# Side-chain substitutions in a minibinder against an ArsR family regulator

A tryptophan on a β-strand was the landmark of this site on a putative bacterial ArsR family transcriptional regulator. Nearby, a helix offered a phenylalanine and an aspartate, and a loop presented nonpolar side chains and backbone available for hydrogen bonding.

Target sequence: MLENDEADLDETLDELEVVLKALASTRRLKILEWLKDPAAHFPAQVHGDPVEHGACNQFIVDKLGVSQPAGSRHLKVLVDADLVIATPRQGWTYYRRNEPQIAAVARRLTEI

Starting 64-residue minibinder: NPFEEDSEAAEQYRRRVARTYVKMYKKEKGSEGGELAKANLRRLIEQEKNPEVRREQERLLAQL

Folding the sequences together gives this model.
């Protein structure tokens, strides 16, 4: 029983560490900030509703001003941490915030 | 001189956006999506105040 409780704690902290490492980047924090209101920060989209689907991958990379591989890596880190949700549409990929996960992380931080 | 200049980063961003609309047009040429990408590029040009950026954007549009 106590051994399982320590293993559960270790797994929970490991999961939190992944998320916190994903947030430890000014560029990734900027992506999350812009995605609070994609219509205010990104150009008019051809597909994907900015409210429902978020912002196109290429527009996020354009705004970051980094190489395509670097921008794609930043987005992958956020998706892998479940902080953003990717939706493929018409050959493009759109990203929106995972608000339930972000809120859960914020609550978890108050419990340390 | 209290003039305001467009930052180089902002200029480069607007150039990249125009190129992204070109990519979208080419990927979906012959569809409503392609025509909307082209229309969005025209709107971007209409709003562009920097003559060098606008010339590049117009050159890109002329390829479509």
């Amino acid at each position: 029983m106590l051994e399982n409780d320590e293993a559960d704690l270790d797994e929970t902290l490991d999961e939190l560490e992944v998320v916190l490492k994903a947030l430890a980047s000014t560029r990734r924090l900027k992506i999350l900030e812009w995605l609070k209101d994609p219509a205010a920060h990104f150009p008019a989209q051809v597909h994907g509703d900015p409210v429902e689907h978020g912002a196109c991958n290429q527009f996020i990379v354009d705004k970051l001003g980094v190489s395509q591989p670097a921008g794609s890596r930043h987005l992958k880190v956020l998706v892998d941490a479940d902080l953003v949700i990717a939706t493929p549409r018409q050959g493009w990929t759109y990203y929106r915030r995972n608000e339930p996960q972000i809120a859960a992380v914020a609550r978890r931080l108050t419990e340390i | 001189n209290p003039f305001e200049e467009d930052s180089e980063a902002a200029e480069q961003y607007r150039r990249r956006v125009a190129r992204t609309y070109v990519k979208m047009y080419k990927k979906e040429k012959g569809s409503e999506g392609g025509e909307l990408a082209k229309a969005n590029l025209r709107r971007l040009i209409e709003q562009e105040k920097n003559p060098e950026v606008r010339r590049e954007q117009e050159r890109l549009l002329a390829q479509l």

All structures and effects on binding were computed, not measured, and reflect a prediction model's assessment of the interface. Each round modified the best design so far and was compared with it.

## Round 1: K23A/E28N/N40F

The predicted outcome of K23A/E28N/N40F was a large loss of affinity. On the binder's first helix, A23 only grazed target W92, and N28 lost the glutamate's hydrogen bond to target H47. On its second helix, F40 lay against target A44, Q45 and V46 but gave up a hydrogen bond to the A44 backbone. The added packing apparently could not replace those polar contacts.

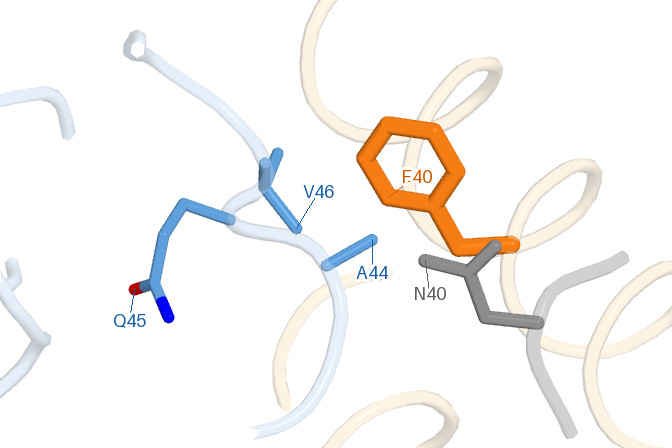
N40F beside target A44, Q45 and V46, with the old side chain gray, the new one orange and target residues blue. Dashes in these pictures mark polar contacts in a single prediction; the text goes by what most predictions agree on, which may be fewer bonds.

## Round 2: R16I/E28K/A37D

For R16I/E28K/A37D, modelled binding strength shrank sharply, and the binder could not be placed reliably. Isoleucine could not reproduce the hydrogen bond from binder R16 to the backbone of target D62. K28 reversed a charge beside target H47, and D37 introduced one near the target's nonpolar V46. Any of these could have contributed.

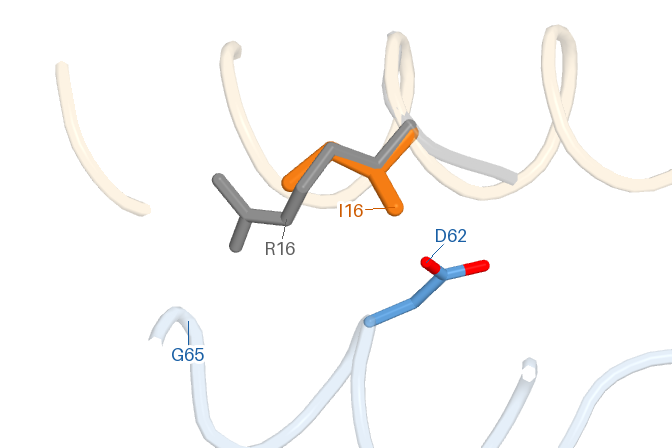
R16I laid onto the earlier pose, with target D62 and G65.

## Round 3: Y21Q/K23E/N40F

The Y21Q/K23E/N40F form was predicted to grip the target far less tightly. No dependable complex emerged. Binder Y21 had rested against target P43 and F59 while hydrogen-bonding to the A44 backbone. Glutamine lacks the ring for that double role, although the other substitutions may also have mattered.

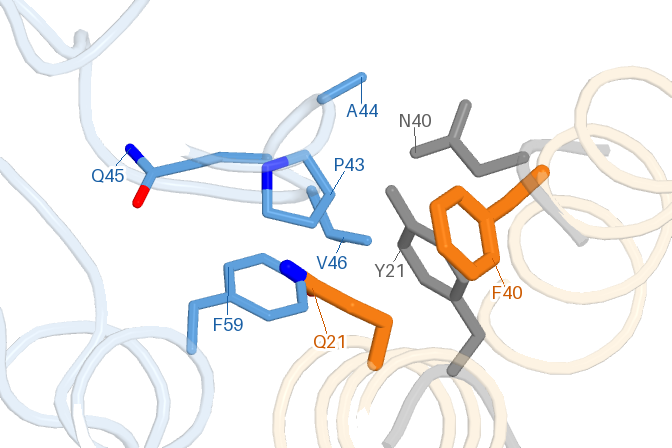
Y21Q and N40F laid onto the earlier pose, with target P43, A44, V46 and F59.

## Round 4: Y13K/R16H/M24L

Y13K/R16H/M24L greatly weakened computed binding and left the binder's position uncertain. Binder Y13 and R16 had both contacted target D62, while M24 had nestled among target V46, F59 and W92. Lysine may have been repelled by target K63, and branched leucine may have fitted less well than flexible methionine.

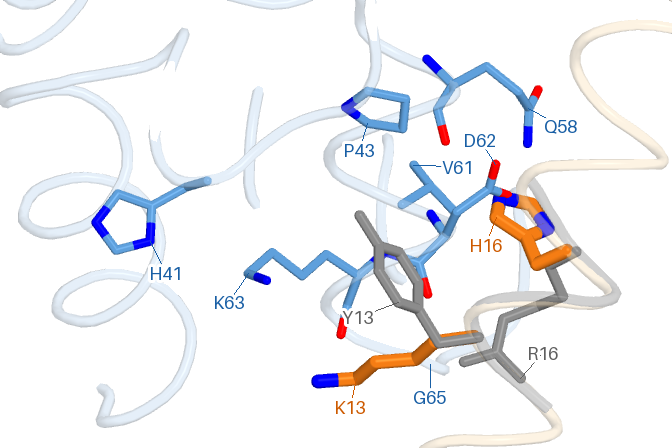
Y13K and R16H laid onto the earlier pose, with target H41, D62 and K63.

## Round 5: T20H/K23W

Set against the best design so far, T20H/K23W was a far weaker predicted binder, with no trustworthy placement. Binder T20 had sat against target Q58 and F59 and hydrogen-bonded to D62, whereas binder K23 had made only glancing contact. Two rings here may have crowded the helix away.

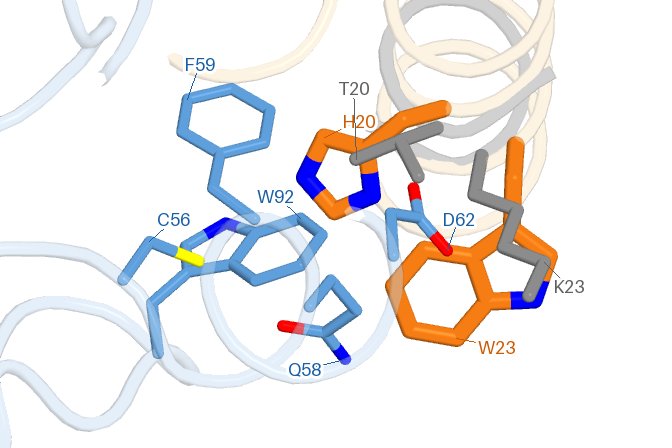
T20H and K23W with target Q58, F59, D62 and W92.

## Round 6: T20H/E28L/A37V

In silico, T20H/E28L/A37V lowered affinity steeply, again without a reliable complex. Histidine once more replaced the compact threonine, and leucine's side chain could not hydrogen-bond to target H47. The repeat suggested limited room at binder position 20, though T20H was never tested alone.

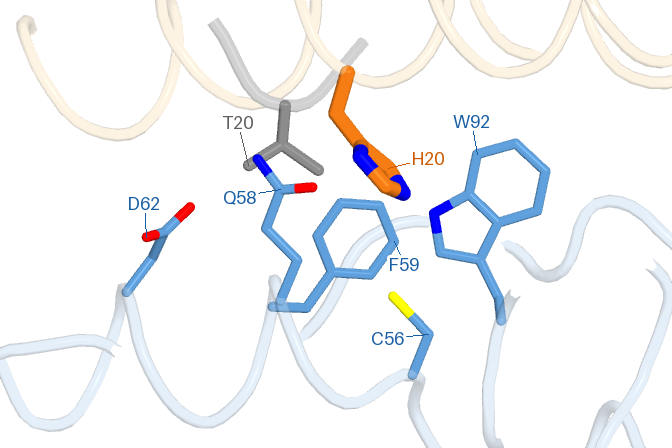
T20H with target Q58, F59 and D62.

## Round 7: M24L/E28G/L36M

The prediction for M24L/E28G/L36M was a large loss of affinity, with the binding arrangement unresolved. Binder M24 and L36 had both touched target V46, and both changed shape. Glycine also removed the bond to target H47 and may have loosened the binder's helix.

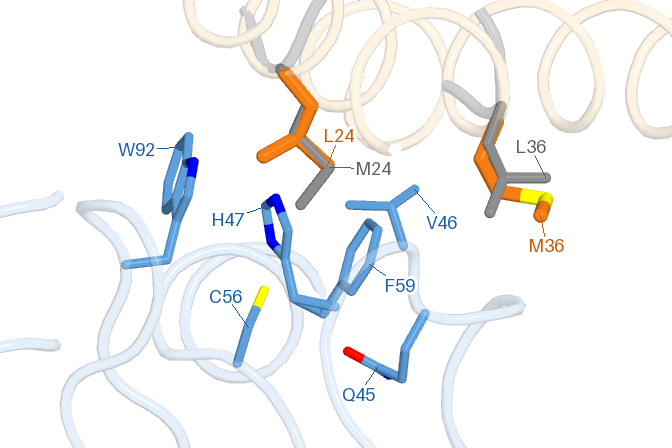
M24L and L36M with target V46, F59 and W92.

## Round 8: E28D/N40H

For E28D/N40H, predicted binding strength grew. Binder D28 kept the hydrogen bond to target H47, though not the packing. H40 leaned on target A44 and bonded to the Q45 backbone instead, while binder K23 settled against target W92. Histidine offers both a ring and a polar contact, which may have suited this loop. Both substitutions were carried forward, their contributions unseparated.

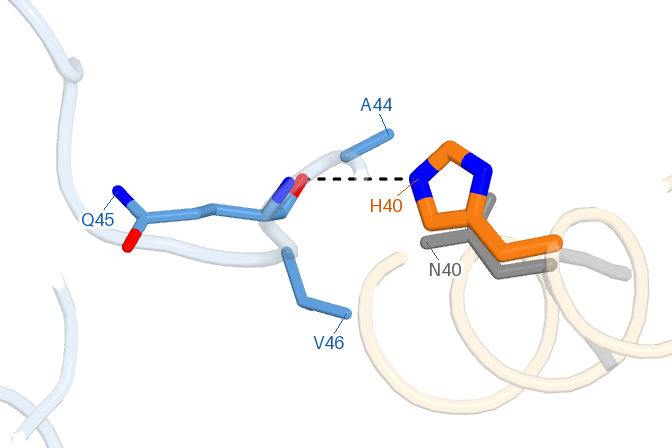
N40H with target A44, Q45 and V46.

## Round 9: D28E/R42K

The D28E/R42K form held the target less tightly in the model. Yet binder E28 regained packing against target H47 and added a hydrogen bond to W92, and binder position 42 had no steady contact before or after. The contacts did not explain the loss.

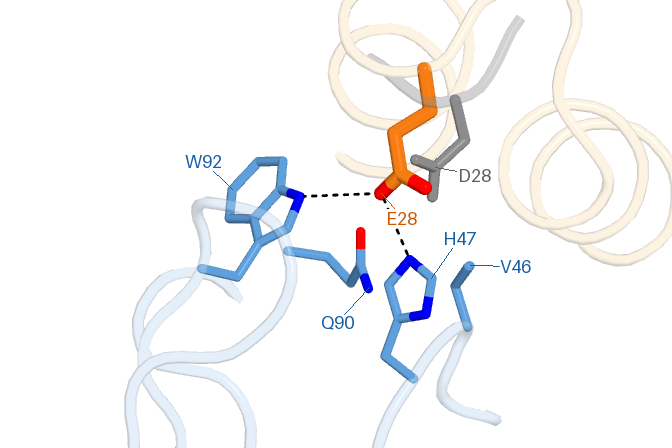
D28E with target V46, H47, Q90 and W92.

## Round 10: F3P/D28E

F3P/D28E weakened predicted binding. Neither residue at binder loop position 3 touched the target consistently, and E28 again reached target H47 and W92. Two losses sharing D28E suggested that aspartate suited this version of the binder better, despite its shorter reach.

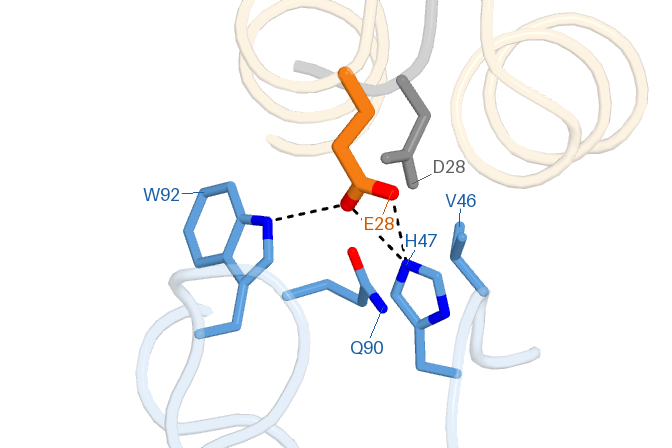
D28E beside target H47 and W92.

## Round 11: P2Q/R16N/K27R/H40F

Compared with the best design so far, P2Q/R16N/K27R/H40F was modelled as a much weaker binder. N16 and F40 lost hydrogen bonds to the target backbone at D62 and Q45, and R27 moved its bond from target G91 to Q90. Binder Q2 made no lasting contact, and L36 came away from target V46. The lost backbone bonds were a plausible cause.

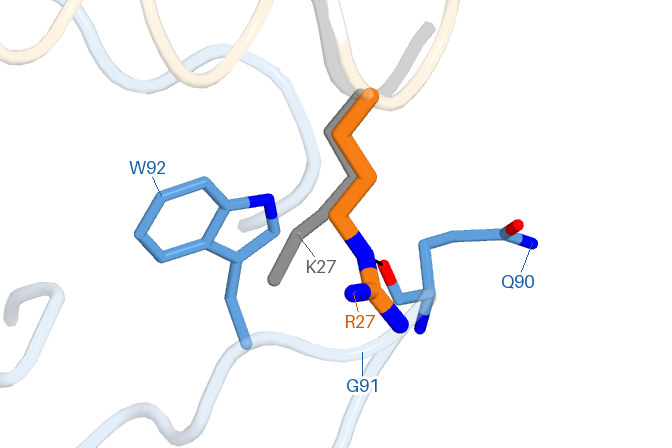
K27R with target Q90, G91 and W92.

## Round 12: A9E/R19K/S31G

In silico, A9E/R19K/S31G lowered affinity. None of these positions contacted the target steadily. Elsewhere, binder F3 and Y13 gained contacts with target P43 and H41, while binder K23 and D28 lost theirs with target W92 and H47. Glycine in the loop between the binder's helices may have acted indirectly through added flexibility.

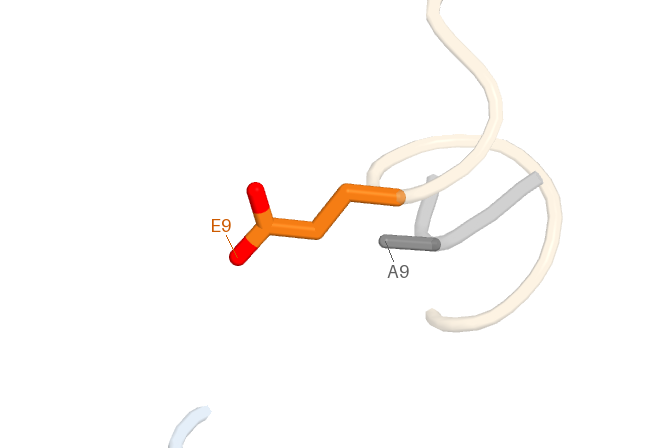
A9E, with no target residue close enough to draw.

## Round 13: Y21N/M24Y/A37L

The computed outcome of Y21N/M24Y/A37L was a large loss of affinity, and no convincing complex formed. Binder Y21 and M24 had both packed against target F59. Shrinking one and enlarging the other probably disturbed that fit, while L37 added bulk near target V46.

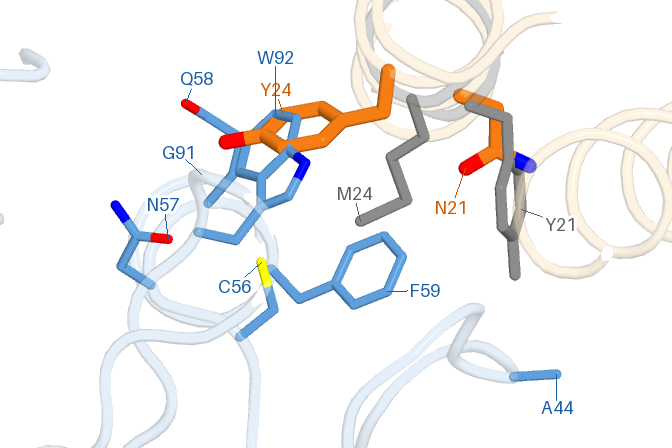
M24Y and Y21N laid onto the earlier pose, with target A44, F59 and W92.

## Round 14: N1S/A9E/R19K

With N1S/A9E/R19K, modelled binding grew stronger. Binder E9 merely brushed target G65, and S1 and K19 had no steady partner, so the contacts offered little explanation. The contrast with round 12 pointed to a benefit from N1S, a cost from S31G, or both. N1S/A9E/R19K was carried forward.

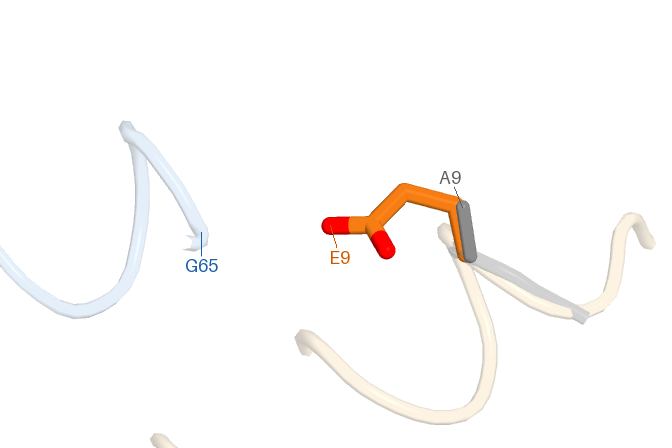
A9E with target G65.

## Round 15: E11Q/A37F

The E11Q/A37F form was expected to grip the target less tightly. Binder A37 had scarcely reached target V46, whereas F37 packed against both V46 and H47. Binder position 11 stayed out of steady contact. The extra packing left the loss unexplained.

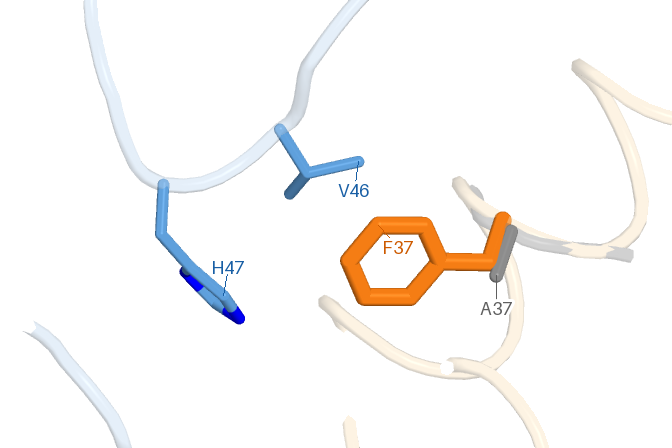
A37F with target V46 and H47.

## Round 16: K26R/D28E/L36A

K26R/D28E/L36A weakened computed binding. Binder R26 had no consistent partner, and E28 bonded to and lay against target H47. A36 still met target V46, but alanine presumably covered it less fully than leucine. D28E may also have contributed.

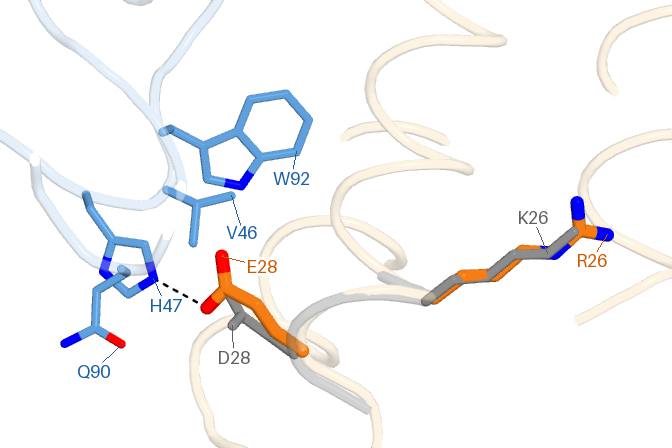
D28E and K26R with target V46, H47, Q90 and W92.

## Round 17: E4T/T20S/D28E/A37F

Set against the best design so far, E4T/T20S/D28E/A37F was a stronger predicted binder. S20 released target Q58 but kept the F59 packing and D62 hydrogen bond. E28 bonded to target H47 and W92, and F37 covered target V46 and H47. T4 had no steady partner, but binder P2 and Y13 engaged target H41, and F3 met target F42.

D28E and A37F had each accompanied losses before, so their value apparently depended on context. Perhaps the smaller serine let the helix settle enough to accommodate them. All four were carried forward.

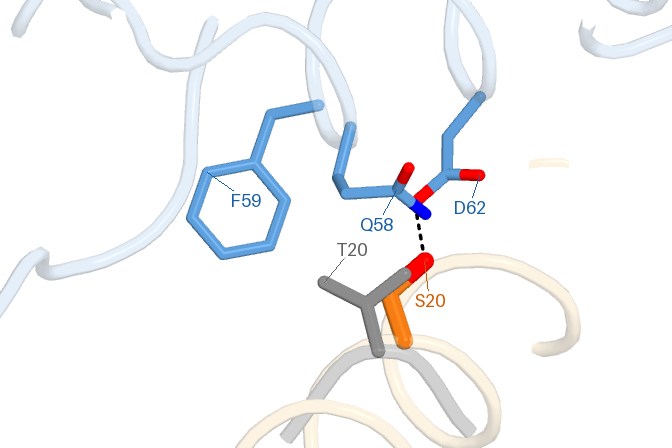
T20S with target Q58, F59 and D62.

## Round 18: P2I/F3H/L36Y

In silico, P2I/F3H/L36Y lowered affinity sharply. Binder I2 and H3 lost the packing along target H41, F42 and P43. Y36 still touched target V46, but the binder shifted and shed hydrogen bonds to target H41, Q45 and W92. Either the released loop or the bulkier tyrosine could have caused this.

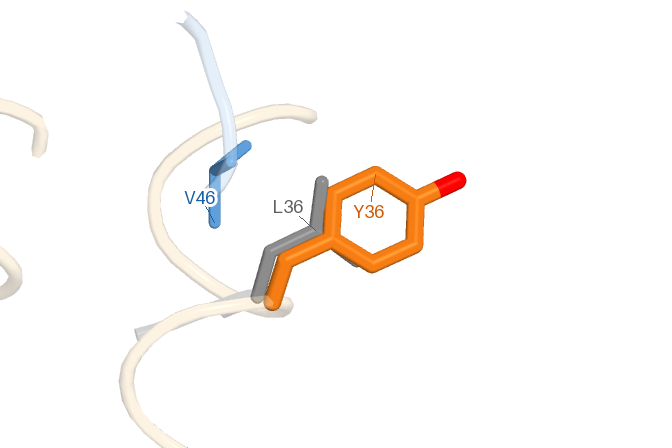
L36Y with target V46.

## Round 19: S20T/F37A

The predicted outcome of S20T/F37A was a large loss of affinity. Binder T20 regained target Q58, but A37 gave up the packing on target V46 and H47, and E28 lost its bond to target W92. This partial reversal indicated that S20, F37 or the pair underpinned the gain in round 17.

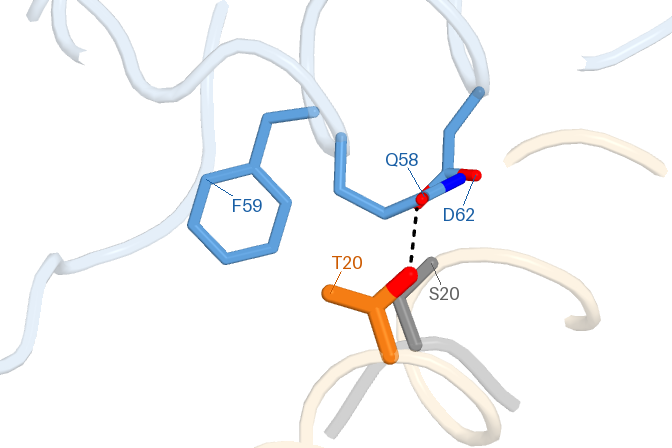
S20T with target Q58, F59 and D62.

## What this target wants from a binder

The best design came from round 17 and was predicted to bind far better than the start, with a confidently modelled interface. It carried N1S/E4T/A9E/R19K/T20S/A37F/N40H, with position 28 back at glutamate.

Final sequence: SPFTEDSEEAEQYRRRVAKSYVKMYKKEKGSEGGELFKAHLRRLIEQEKNPEVRREQERLLAQL

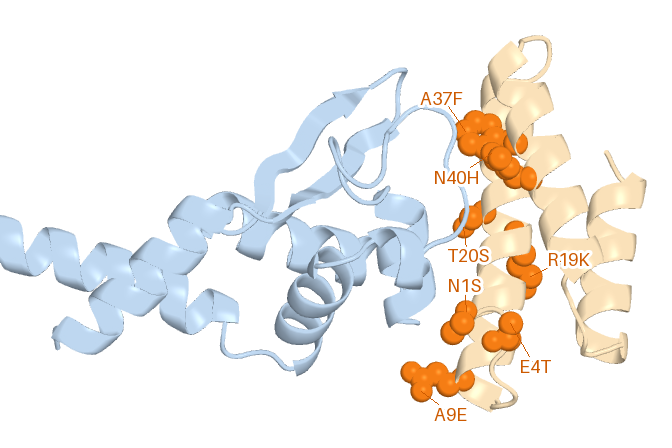
The final complex, with the target pale blue, the binder pale orange and side chains that differ from the start as orange spheres.

Because substitutions came in groups, preferences at single positions remained inferences. On the binder's first helix, the predictions favored aromatic Y21 against target P43 and F59, and flexible, nonpolar M24 against target F59 and W92. Around target D62, they favored binder Y13, R16 and a small hydroxyl side chain at position 20. Target H47 was best served by an acid at binder position 28: aspartate at first, with glutamate succeeding alongside S20 and F37.

On the second helix, the predictions favored hydrophobic L36 and, in the company of S20, F37 over target V46, with a polar ring at position 40 bonding to the target's loop backbone. They also favored keeping binder P2 and F3 along that loop. They disfavored combinations that put bulk at position 20, replaced Y21 or M24, removed the acid at 28, or traded backbone hydrogen bonds for nonpolar contact alone.